# Designing an antibody Fv against UPF0225 protein G3480_17860

The target is UPF0225 protein G3480_17860, from Pseudomonadota.

Target sequence: MATTHCPCGSGRPFAECCGPFLEGGALPQTAEALMRSRYTAFALGAPDYLRSSWHSNTCPRDVLPNPTTKWTGLKIVATEAGGPNDIEGEVEFVARYKIQGRAHRLHERSRFVRENGEWRYLDGVLDPD

Starting Fv, numbered sequentially along each chain: VH: DVQLQESGPSLVKPSQTLSLTCSVTGDSDSSDEVSWIRKFPGNRLEYMGYVHPAGFIFYNPSLKSRISITRDTSKNQYYLDLNSVTTEDTATYYCANNLYKYWGQGTLVTVSA VL: DIVLTQSPATLSVTPGNSVSLSCRASQSIRRVLHWYQQKSHESPRLLIKYASKRESGIPSRFRGRGRGTRFRLSINSVETEDFGMYFCQQFYLRTSTFGGGTKLEIK

The two are predicted to dock like this:
């Protein structure tokens, strides 16, 4: 349905926001777009997208998904660079999730770089500042 | 409050795999984050690996070919495997969570022929 | 990898006096440095997180400061229960390292 809002909290329909990225029809053009699409992949349970959008030097060997986790929101706090013509960028965000009804938050400032022309998640600092 | 407890063998032979369990109990919001740390004779601490809340595992690069961390969410247990051990792996092994706010008691593992 | 160098290796102090422990990082870790105390036969205890934020229940005589590559832990008016090992830890880029430790012992 074209009216389903994207889990990333952009206010746009999924099909017009993160959907093309997760479904493989398009590539994110900015670090923020990649970050939002990775959050949506967490929320929808798309681990293959998370691995393919990870920088090859930092991609974790192992993933232990918790299927009971419900991701409940994303807020972009700040960005630094990461525009369409940049080769590096940073995105600071707060993501919220619930496990067994208990609320949690993930606060991270993430680095993004281009690898073979495509934006990739490199690494991040938890609870910045 | 959260309680963590390490369990497993206290003696392992060289070249074998060291396998430990971290059991997590209590009502902490941070039970989804577990790190493994070890303390060598001589009081040096070494980070081994970290389970991120989203489920990713971030290993110490110096161990990455030898280490594996897994979990059983129904039992709230985390498992550490370290293969091809040598006497240099003799240490006290800890699990910890919530940015290392809560630590287990530690378990001494001796690697000896 | 980010190397943390602690100094001095051993620090002898008479109770009631104040001390300062040093931790240096091989590259900037901003403020993502944590301090731990470990007494004989005990697990490490978190004292200070993010360079300067005292953990709940830690006495005010423990103070941390620094950013970038240089960090210090101060203990004002050392008490007998403060003797033991002190470690710094960075967790800047999801792979953590610890310093080599400073032993605080009675003079």
């Amino acid at each position: 349905m074209a009216t389903t809002h994207c889990p990333c909290g952009s206010g746009r329909p999924f099909a017009e926001c993160c959907g093309p990225f997760l479904e493989g029809g398009a590539l994110p053009q900015t670090a923020e777009a990649l970050m939002r699409s990775r959050y949506t992949a967490f929320a929808l349970g798309a681990p293959d997208y998370l691995r393919s959008s990870w920088h090859s030097n930092t991609c974790p060997r192992d993933v232990l998904p918790n299927p009971t986790t419900k991701w409940t929101g994303l807020k972009i706090v700040a960005t630094e660079a990461g525009g369409p013509n940049d080769i590096e960028g940073e995105v600071e965000f707060v993501a919220r999730y619930k496990i067994q009804g208990r609320a949690h938050r993930l606060h991270e400032r993430s680095r993004f770089v281009r690898e073979n022309g495509e934006w990739r998640y490199l690494d991040g600092v938890l609870d910045p500042d | 409050d959260v309680q963590l407890q390490e369990s497993g063998p206290s003696l392992v032979k060289p070249s074998q795999t060291l396998s430990l369990t971290c059991s997590v109990t209590g009502d902490s919001d941070s039970s989804d984050e577990v790190s493994w740390i070890r303390k060598f004779p001589g009081n040096r601490l070494e980070y081994m690996g970290y389970v991120h809340p989203a489920g990713f595992i971030f290993y110490n690069p110096s161990l990455k070919s030898r280490i594996s961390i897994t979990r059983d969410t129904s039992k709230n247990q985390y498992y550490l495997d370290l293969n091809s051990v040598t006497t240099e792996d003799t240490a006290t092994y800890y699990c910890a969570n919530n940015l290392y706010k809560y630590w287990g008691q530690g378990t001494l593992v001796t690697v000896s022929a | 990898d980010i190397v943390l160098t602690q100094s001095p290796a051993t620090l002898s102090v008479t109770p009631g006096n104040s001390v300062s422990l040093s931790c240096r990082a091989s590259q900037s870790i901003r403020r993502v440095l944590h301090w731990y105390q470990q007494k004989s036969h005990e697990s490490p205890r978190l004292l200070i997180k993010y360079a300067s934020k005292r953990e709940s229940g830690i006495p005010s005589r423990f103070r941390g400061r620094g950013r970038g590559t240089r960090f210090r832990l101060s203990i004002n008016s050392v008490e007998t229960e403060d003797f033991g090992m002190y470690f710094c830890q960075q967790f800047y880029l999801r792979t953590s390292t610890f310093g080599g430790g400073t032993k605080l012992e009675i003079k």

Every structure and binding outcome here comes from computation, not experiment.

## 1. VH D29M and Y59L

VH D29, in CDR-H1, has no steady partner, while VH Y59, in CDR-H2, hydrogen-bonds to target R61 and rests against it. Is predicted binding gained or reduced with D29M and Y59L? Reduced, so the starting design remains the reference, our best so far.

M29 makes a backbone hydrogen bond to target R105, but L59 holds nothing steadily. Losing tyrosine's ring and hydroxyl is the likely cost, though the pairing leaves that unproven.

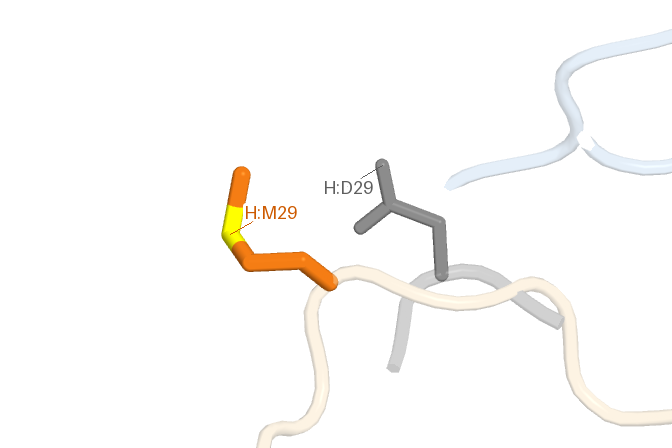
VH D29M, with the old binder laid onto the new pose, the old side chain gray and the new orange; target residues, blue in these close-ups, are too distant to be drawn here. Throughout, dashed lines are the polar contacts of just the one model drawn; the text goes by what most predictions agree on, which may be fewer bonds.

## 2. VL R30K

VL R30, in CDR-L1, forms a salt bridge with target E90 but sits near the positive target R109. Is R30K likely to harm binding? No, it is predicted to be neutral, and the reference stands.

Lysine keeps the bridge without the close approach to R109. Either positive side chain seems to serve.

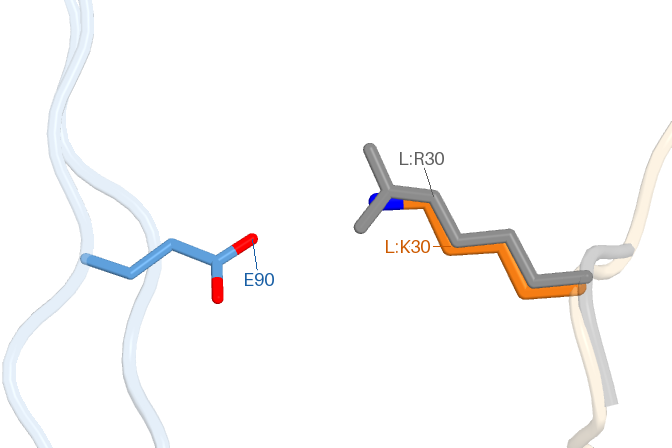
VL R30K beside target E90, with the old binder laid onto the new pose.

## 3. VH A54R

VH A54, in CDR-H2, nestles against target F42 and W71. Does A54R damage predicted binding? It does, severely, and we discard it.

The variant finds no reliable pose. A long, charged side chain probably cannot fit where a methyl group meets two aromatic rings.

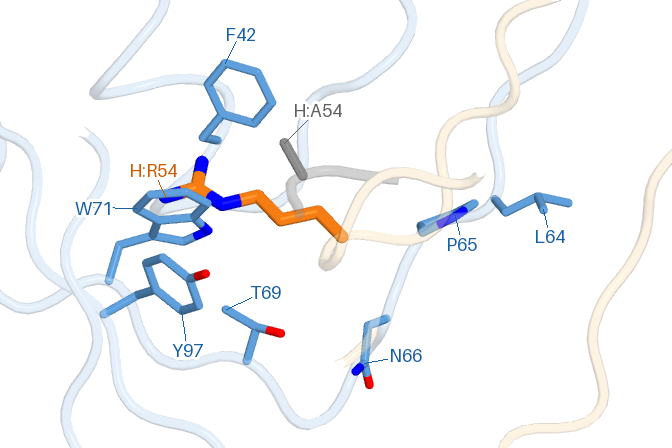
VH A54R laid onto the earlier pose, among target residues including F42, W71 and Y97.

## 4. VH S28I and Y50W

VH S28, in CDR-H1, makes no lasting contact, and VH Y50, in CDR-H2, leans on target L126. With S28I and Y50W, is the Fv expected to bind more tightly or more loosely than the reference? Neither; it does about as well, and the reference stays.

I28 remains unengaged, W50 still meets L126, and VH V51 picks up target L64. Either ring apparently gives L126 an adequate nonpolar surface.

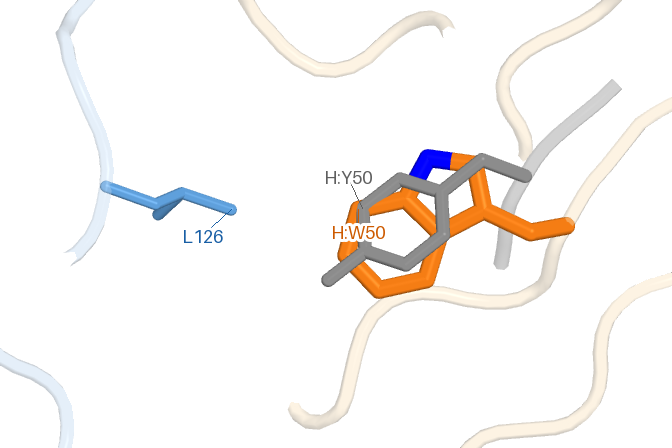
VH Y50W next to target L126.

## 5. VH D29N and VL R94L

VH D29 lacks a steady contact, whereas VL R94, in CDR-L3, has a salt bridge to target E108 and a hydrogen bond to target Y121. Do D29N and R94L raise or lower predicted binding? It is essentially unchanged, so neither is kept.

N29 grazes target R102 and H104. L94 lies against target D123, G124 and L126, and VL L93 also settles onto D123. The new packing may offset the lost polar bonds, or those bonds may be worth little.

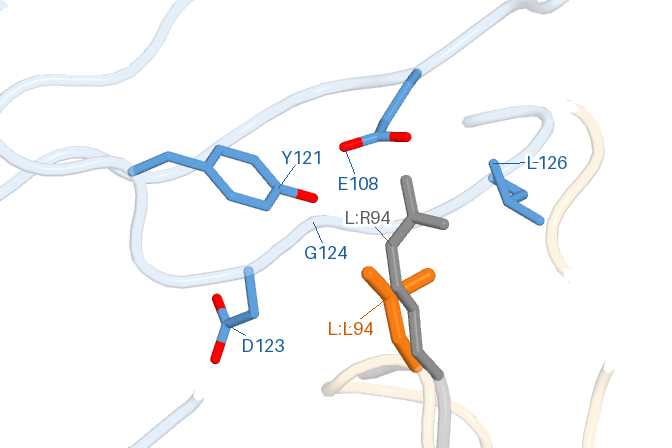
VL R94L with target E108, Y121, D123, G124 and L126.

## 6. VH D27Q

VH D27, in CDR-H1, only brushes target R102. Should we expect D27Q to hurt binding? No, the prediction hardly moves, and we keep the reference.

Q27 has no steady partner, suggesting that the negative charge contributed little. A salt bridge appears elsewhere, between VL K53 and target D129, without evident benefit.

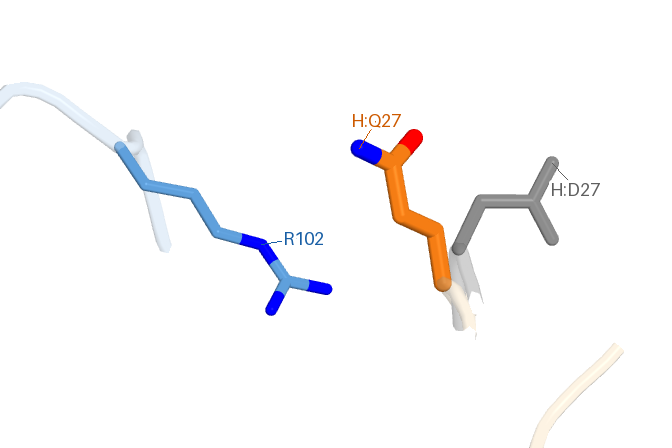
VH D27Q near target R102, with the old binder laid onto the new pose.

## 7. VH A54S and I57S

In CDR-H2, VH A54 touches target F42 and W71, while VH I57 skims target P60 and D62. Do A54S and I57S damage modelled binding? They do, heavily, and both are dropped.

No dependable pose emerges. Serine is small, so its polarity may be what suits the aromatic patch poorly, but the loss of isoleucine could equally be responsible.

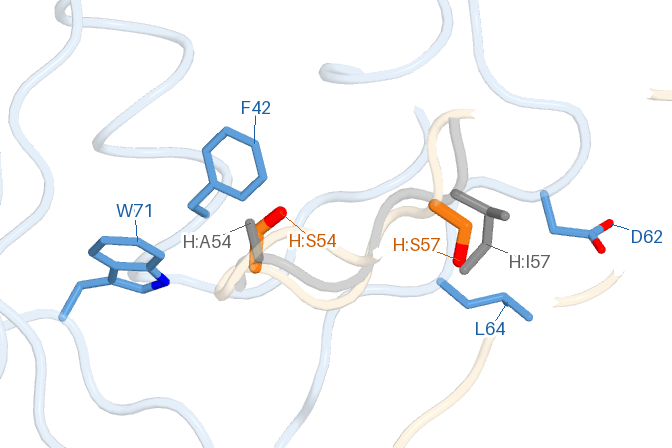
VH A54S and I57S with target F42, D62, L64 and W71.

## 8. VL L93F

VL L93, in CDR-L3, makes glancing contact with target R111 and D123. Would the L93F variant be predicted to bind more tightly or more loosely? About the same, leaving the reference in place.

The ring merely grazes R111, so its bulk seems to find no use. VH Y50 loses target L126 and VL R94 loses its bridge to target E108, hinting that neither contact is essential.

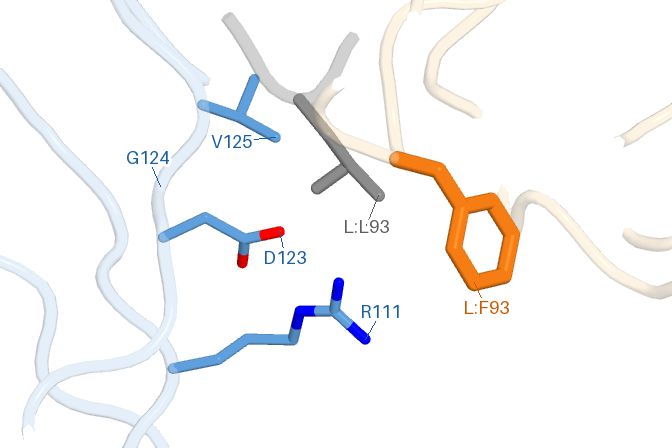
VL L93F with target R111, D123, G124 and V125.

## 9. VH D27Y and G55P

VH D27 lies at the fringe of target R102, and VH G55, in CDR-H2, has no steady contact. Is predicted binding gained or reduced with D27Y and G55P? Greatly reduced, so we keep neither.

The model cannot place this variant with confidence. Proline restricts the backbone and could distort the turn between VH A54 and F56. Since position 27 tolerates glutamine, proline is the stronger suspect, but tyrosine is not cleared.

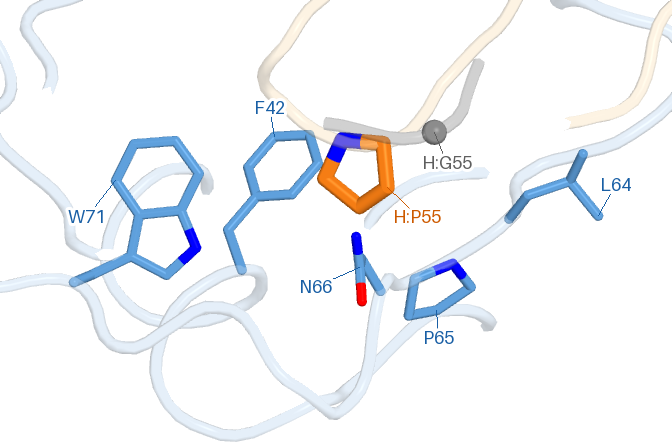
VH G55P with target F42, L64, P65, N66 and W71.

## 10. VH S28D and F56N

VH S28 has no regular partner, while VH F56, in CDR-H2, sits against target F42, W54 and V63. Are S28D and F56N likely to be harmful? Yes, predicted binding falls, and the reference holds.

D28 just reaches target H104. N56 retains F42 and W54 but loses V63, and VH K64 loses its backbone bond to target R61. CDR-H1 gains hydrogen bonds, yet these probably cannot repay putting a small amide in a hydrophobic site. Neither mutation is tested alone.

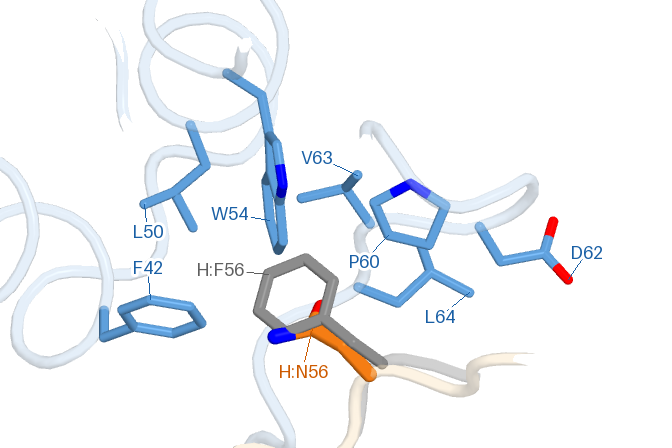
VH F56N among target residues including F42, W54 and V63.

## 11. VL R94S

VL R94 pairs with target E108 and hydrogen-bonds to target Y121. Does R94S damage predicted binding? It doesn't; binding improves, and this variant becomes the reference.

S94 only lightly touches target D123, so the contacts do not explain the gain. Perhaps a small residue lets CDR-L3 settle more comfortably than arginine or leucine does. A modelled salt bridge is not automatically an asset.

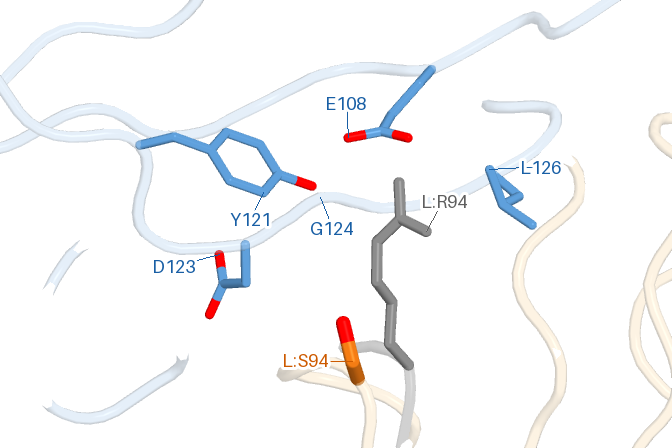
VL R94S with target E108, Y121, D123, G124 and L126.

## 12. VH G55E

In the new reference, VH G55 brushes target L64 and P65. Is the G55E variant expected to bind more tightly or more loosely? Neither, so glycine stays.

E55 lies against target N66 and hydrogen-bonds to it, and CDR-H1 gains bonds to target Y97 and R105. Meanwhile VH I57, F58 and Y59 lose contacts with target L64, W54 and D62, respectively. The gains and losses appear to cancel.

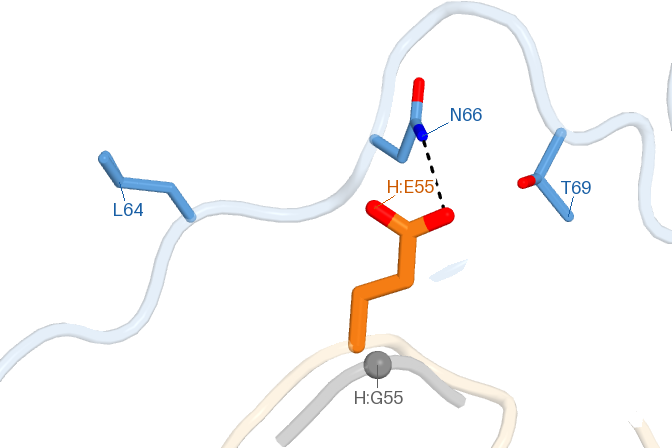
VH G55E with target L64, N66 and T69.

## 13. VH E33W

VH E33, in CDR-H1, rests on target L126, close to the like charge of target D127. Does predicted binding rise or fall with E33W? It falls sharply, and the mutation is rejected.

W33 no longer packs against L126 and scarcely reaches D127, while VL K53 loses target D129. The bulky ring may unsettle this stretch of the interface, outweighing any relief from repulsion.

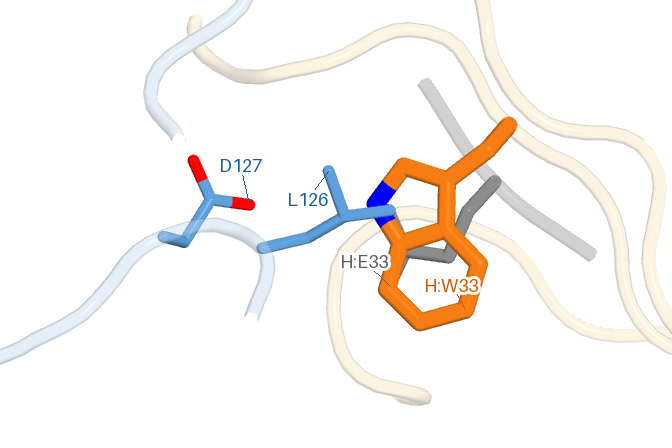
VH E33W beside target L126 and D127.

## 14. VH D29I and VL L93I

VH D29 now makes a backbone hydrogen bond to target R105, and VL L93 skims target R111 and D123. Are D29I and L93I likely to harm binding? No, they are predicted to help, and both join VL R94S in the reference.

I29 only grazes target R102 and H104. I93, however, fits against target E108, G124 and L126, with backbone hydrogen bonds to D123 and G124. VH S30, VH L99 and VL Y92 also gain contacts. Isoleucine's branching favors an extended backbone, which may suit this target strand, but the credit belongs to the pair.

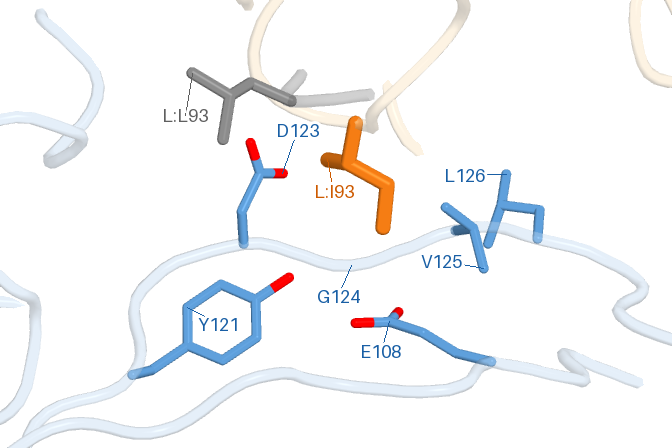
VL L93I among target residues including E108, D123, G124 and L126, with the old binder laid onto the new pose.

## 15. VH D32P

VH D32, in CDR-H1, hydrogen-bonds to target Y97 and touches target I99. Does D32P damage modelled binding? It does, badly, and the reference is retained.

P32 contacts Y97, but without the hydrogen bond or the I99 contact. VL Y92, I93 and S94 lose contacts too, suggesting that proline shifts how the whole Fv sits.

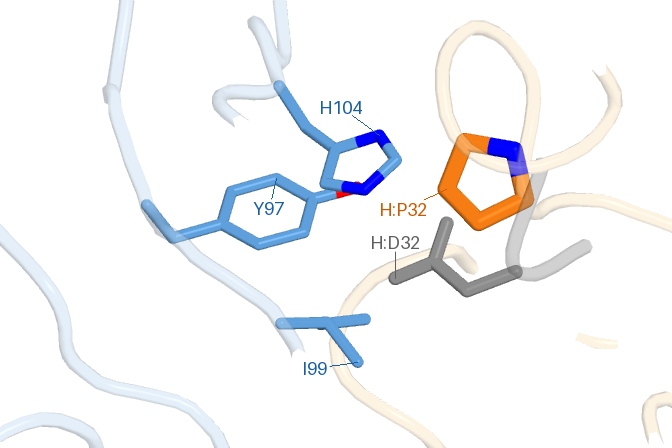
VH D32P with target Y97, I99 and H104.

## What this target wants

The best design comes from trial 14 and carries VH D29I, VL L93I and VL R94S. It is predicted to bind far better than the start, with a moderately confident interface.

Final sequence: VH: DVQLQESGPSLVKPSQTLSLTCSVTGDSISSDEVSWIRKFPGNRLEYMGYVHPAGFIFYNPSLKSRISITRDTSKNQYYLDLNSVTTEDTATYYCANNLYKYWGQGTLVTVSA VL: DIVLTQSPATLSVTPGNSVSLSCRASQSIRRVLHWYQQKSHESPRLLIKYASKRESGIPSRFRGRGRGTRFRLSINSVETEDFGMYFCQQFYISTSTFGGGTKLEIK

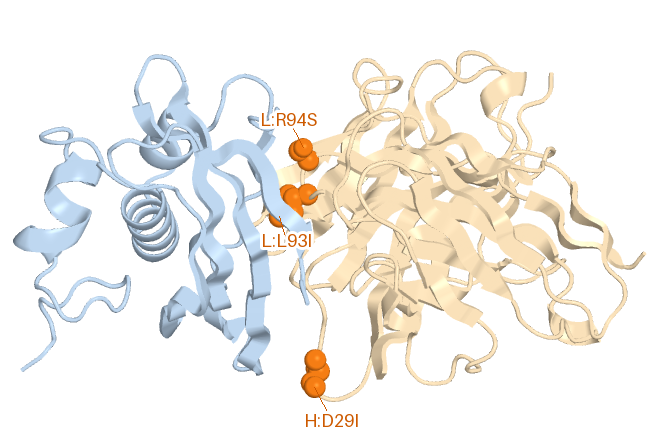
The final complex, with the target pale blue, the binder pale orange and side chains that differ from the start as orange spheres.

The predictions favor a CDR-H2 that covers the target's hydrophobic patch: small, nonpolar VH A54 against F42 and W71, and aromatic VH F56 and F58 against W54 and P60. VH G55 and I57 add backbone bonds to target L64 and D62, while VH Y59 holds target R61. In CDR-H1, they favor keeping VH D32 as a hydrogen-bond partner for target Y97, and keeping VH E33.

Along target D123 to L126, they favor branched VL I93, introduced with VH I29, and small VL S94, which hydrogen-bonds to D123 in the final model. Either arginine or lysine at VL 30 suits target E90.

The changes to avoid, by these predictions, are arginine at VH 54, tryptophan at VH 33 and proline at VH 32. Serine at VH 54 or 57, proline at VH 55, asparagine at VH 56 and leucine at VH 59 are also suspect, though each is seen only alongside another mutation.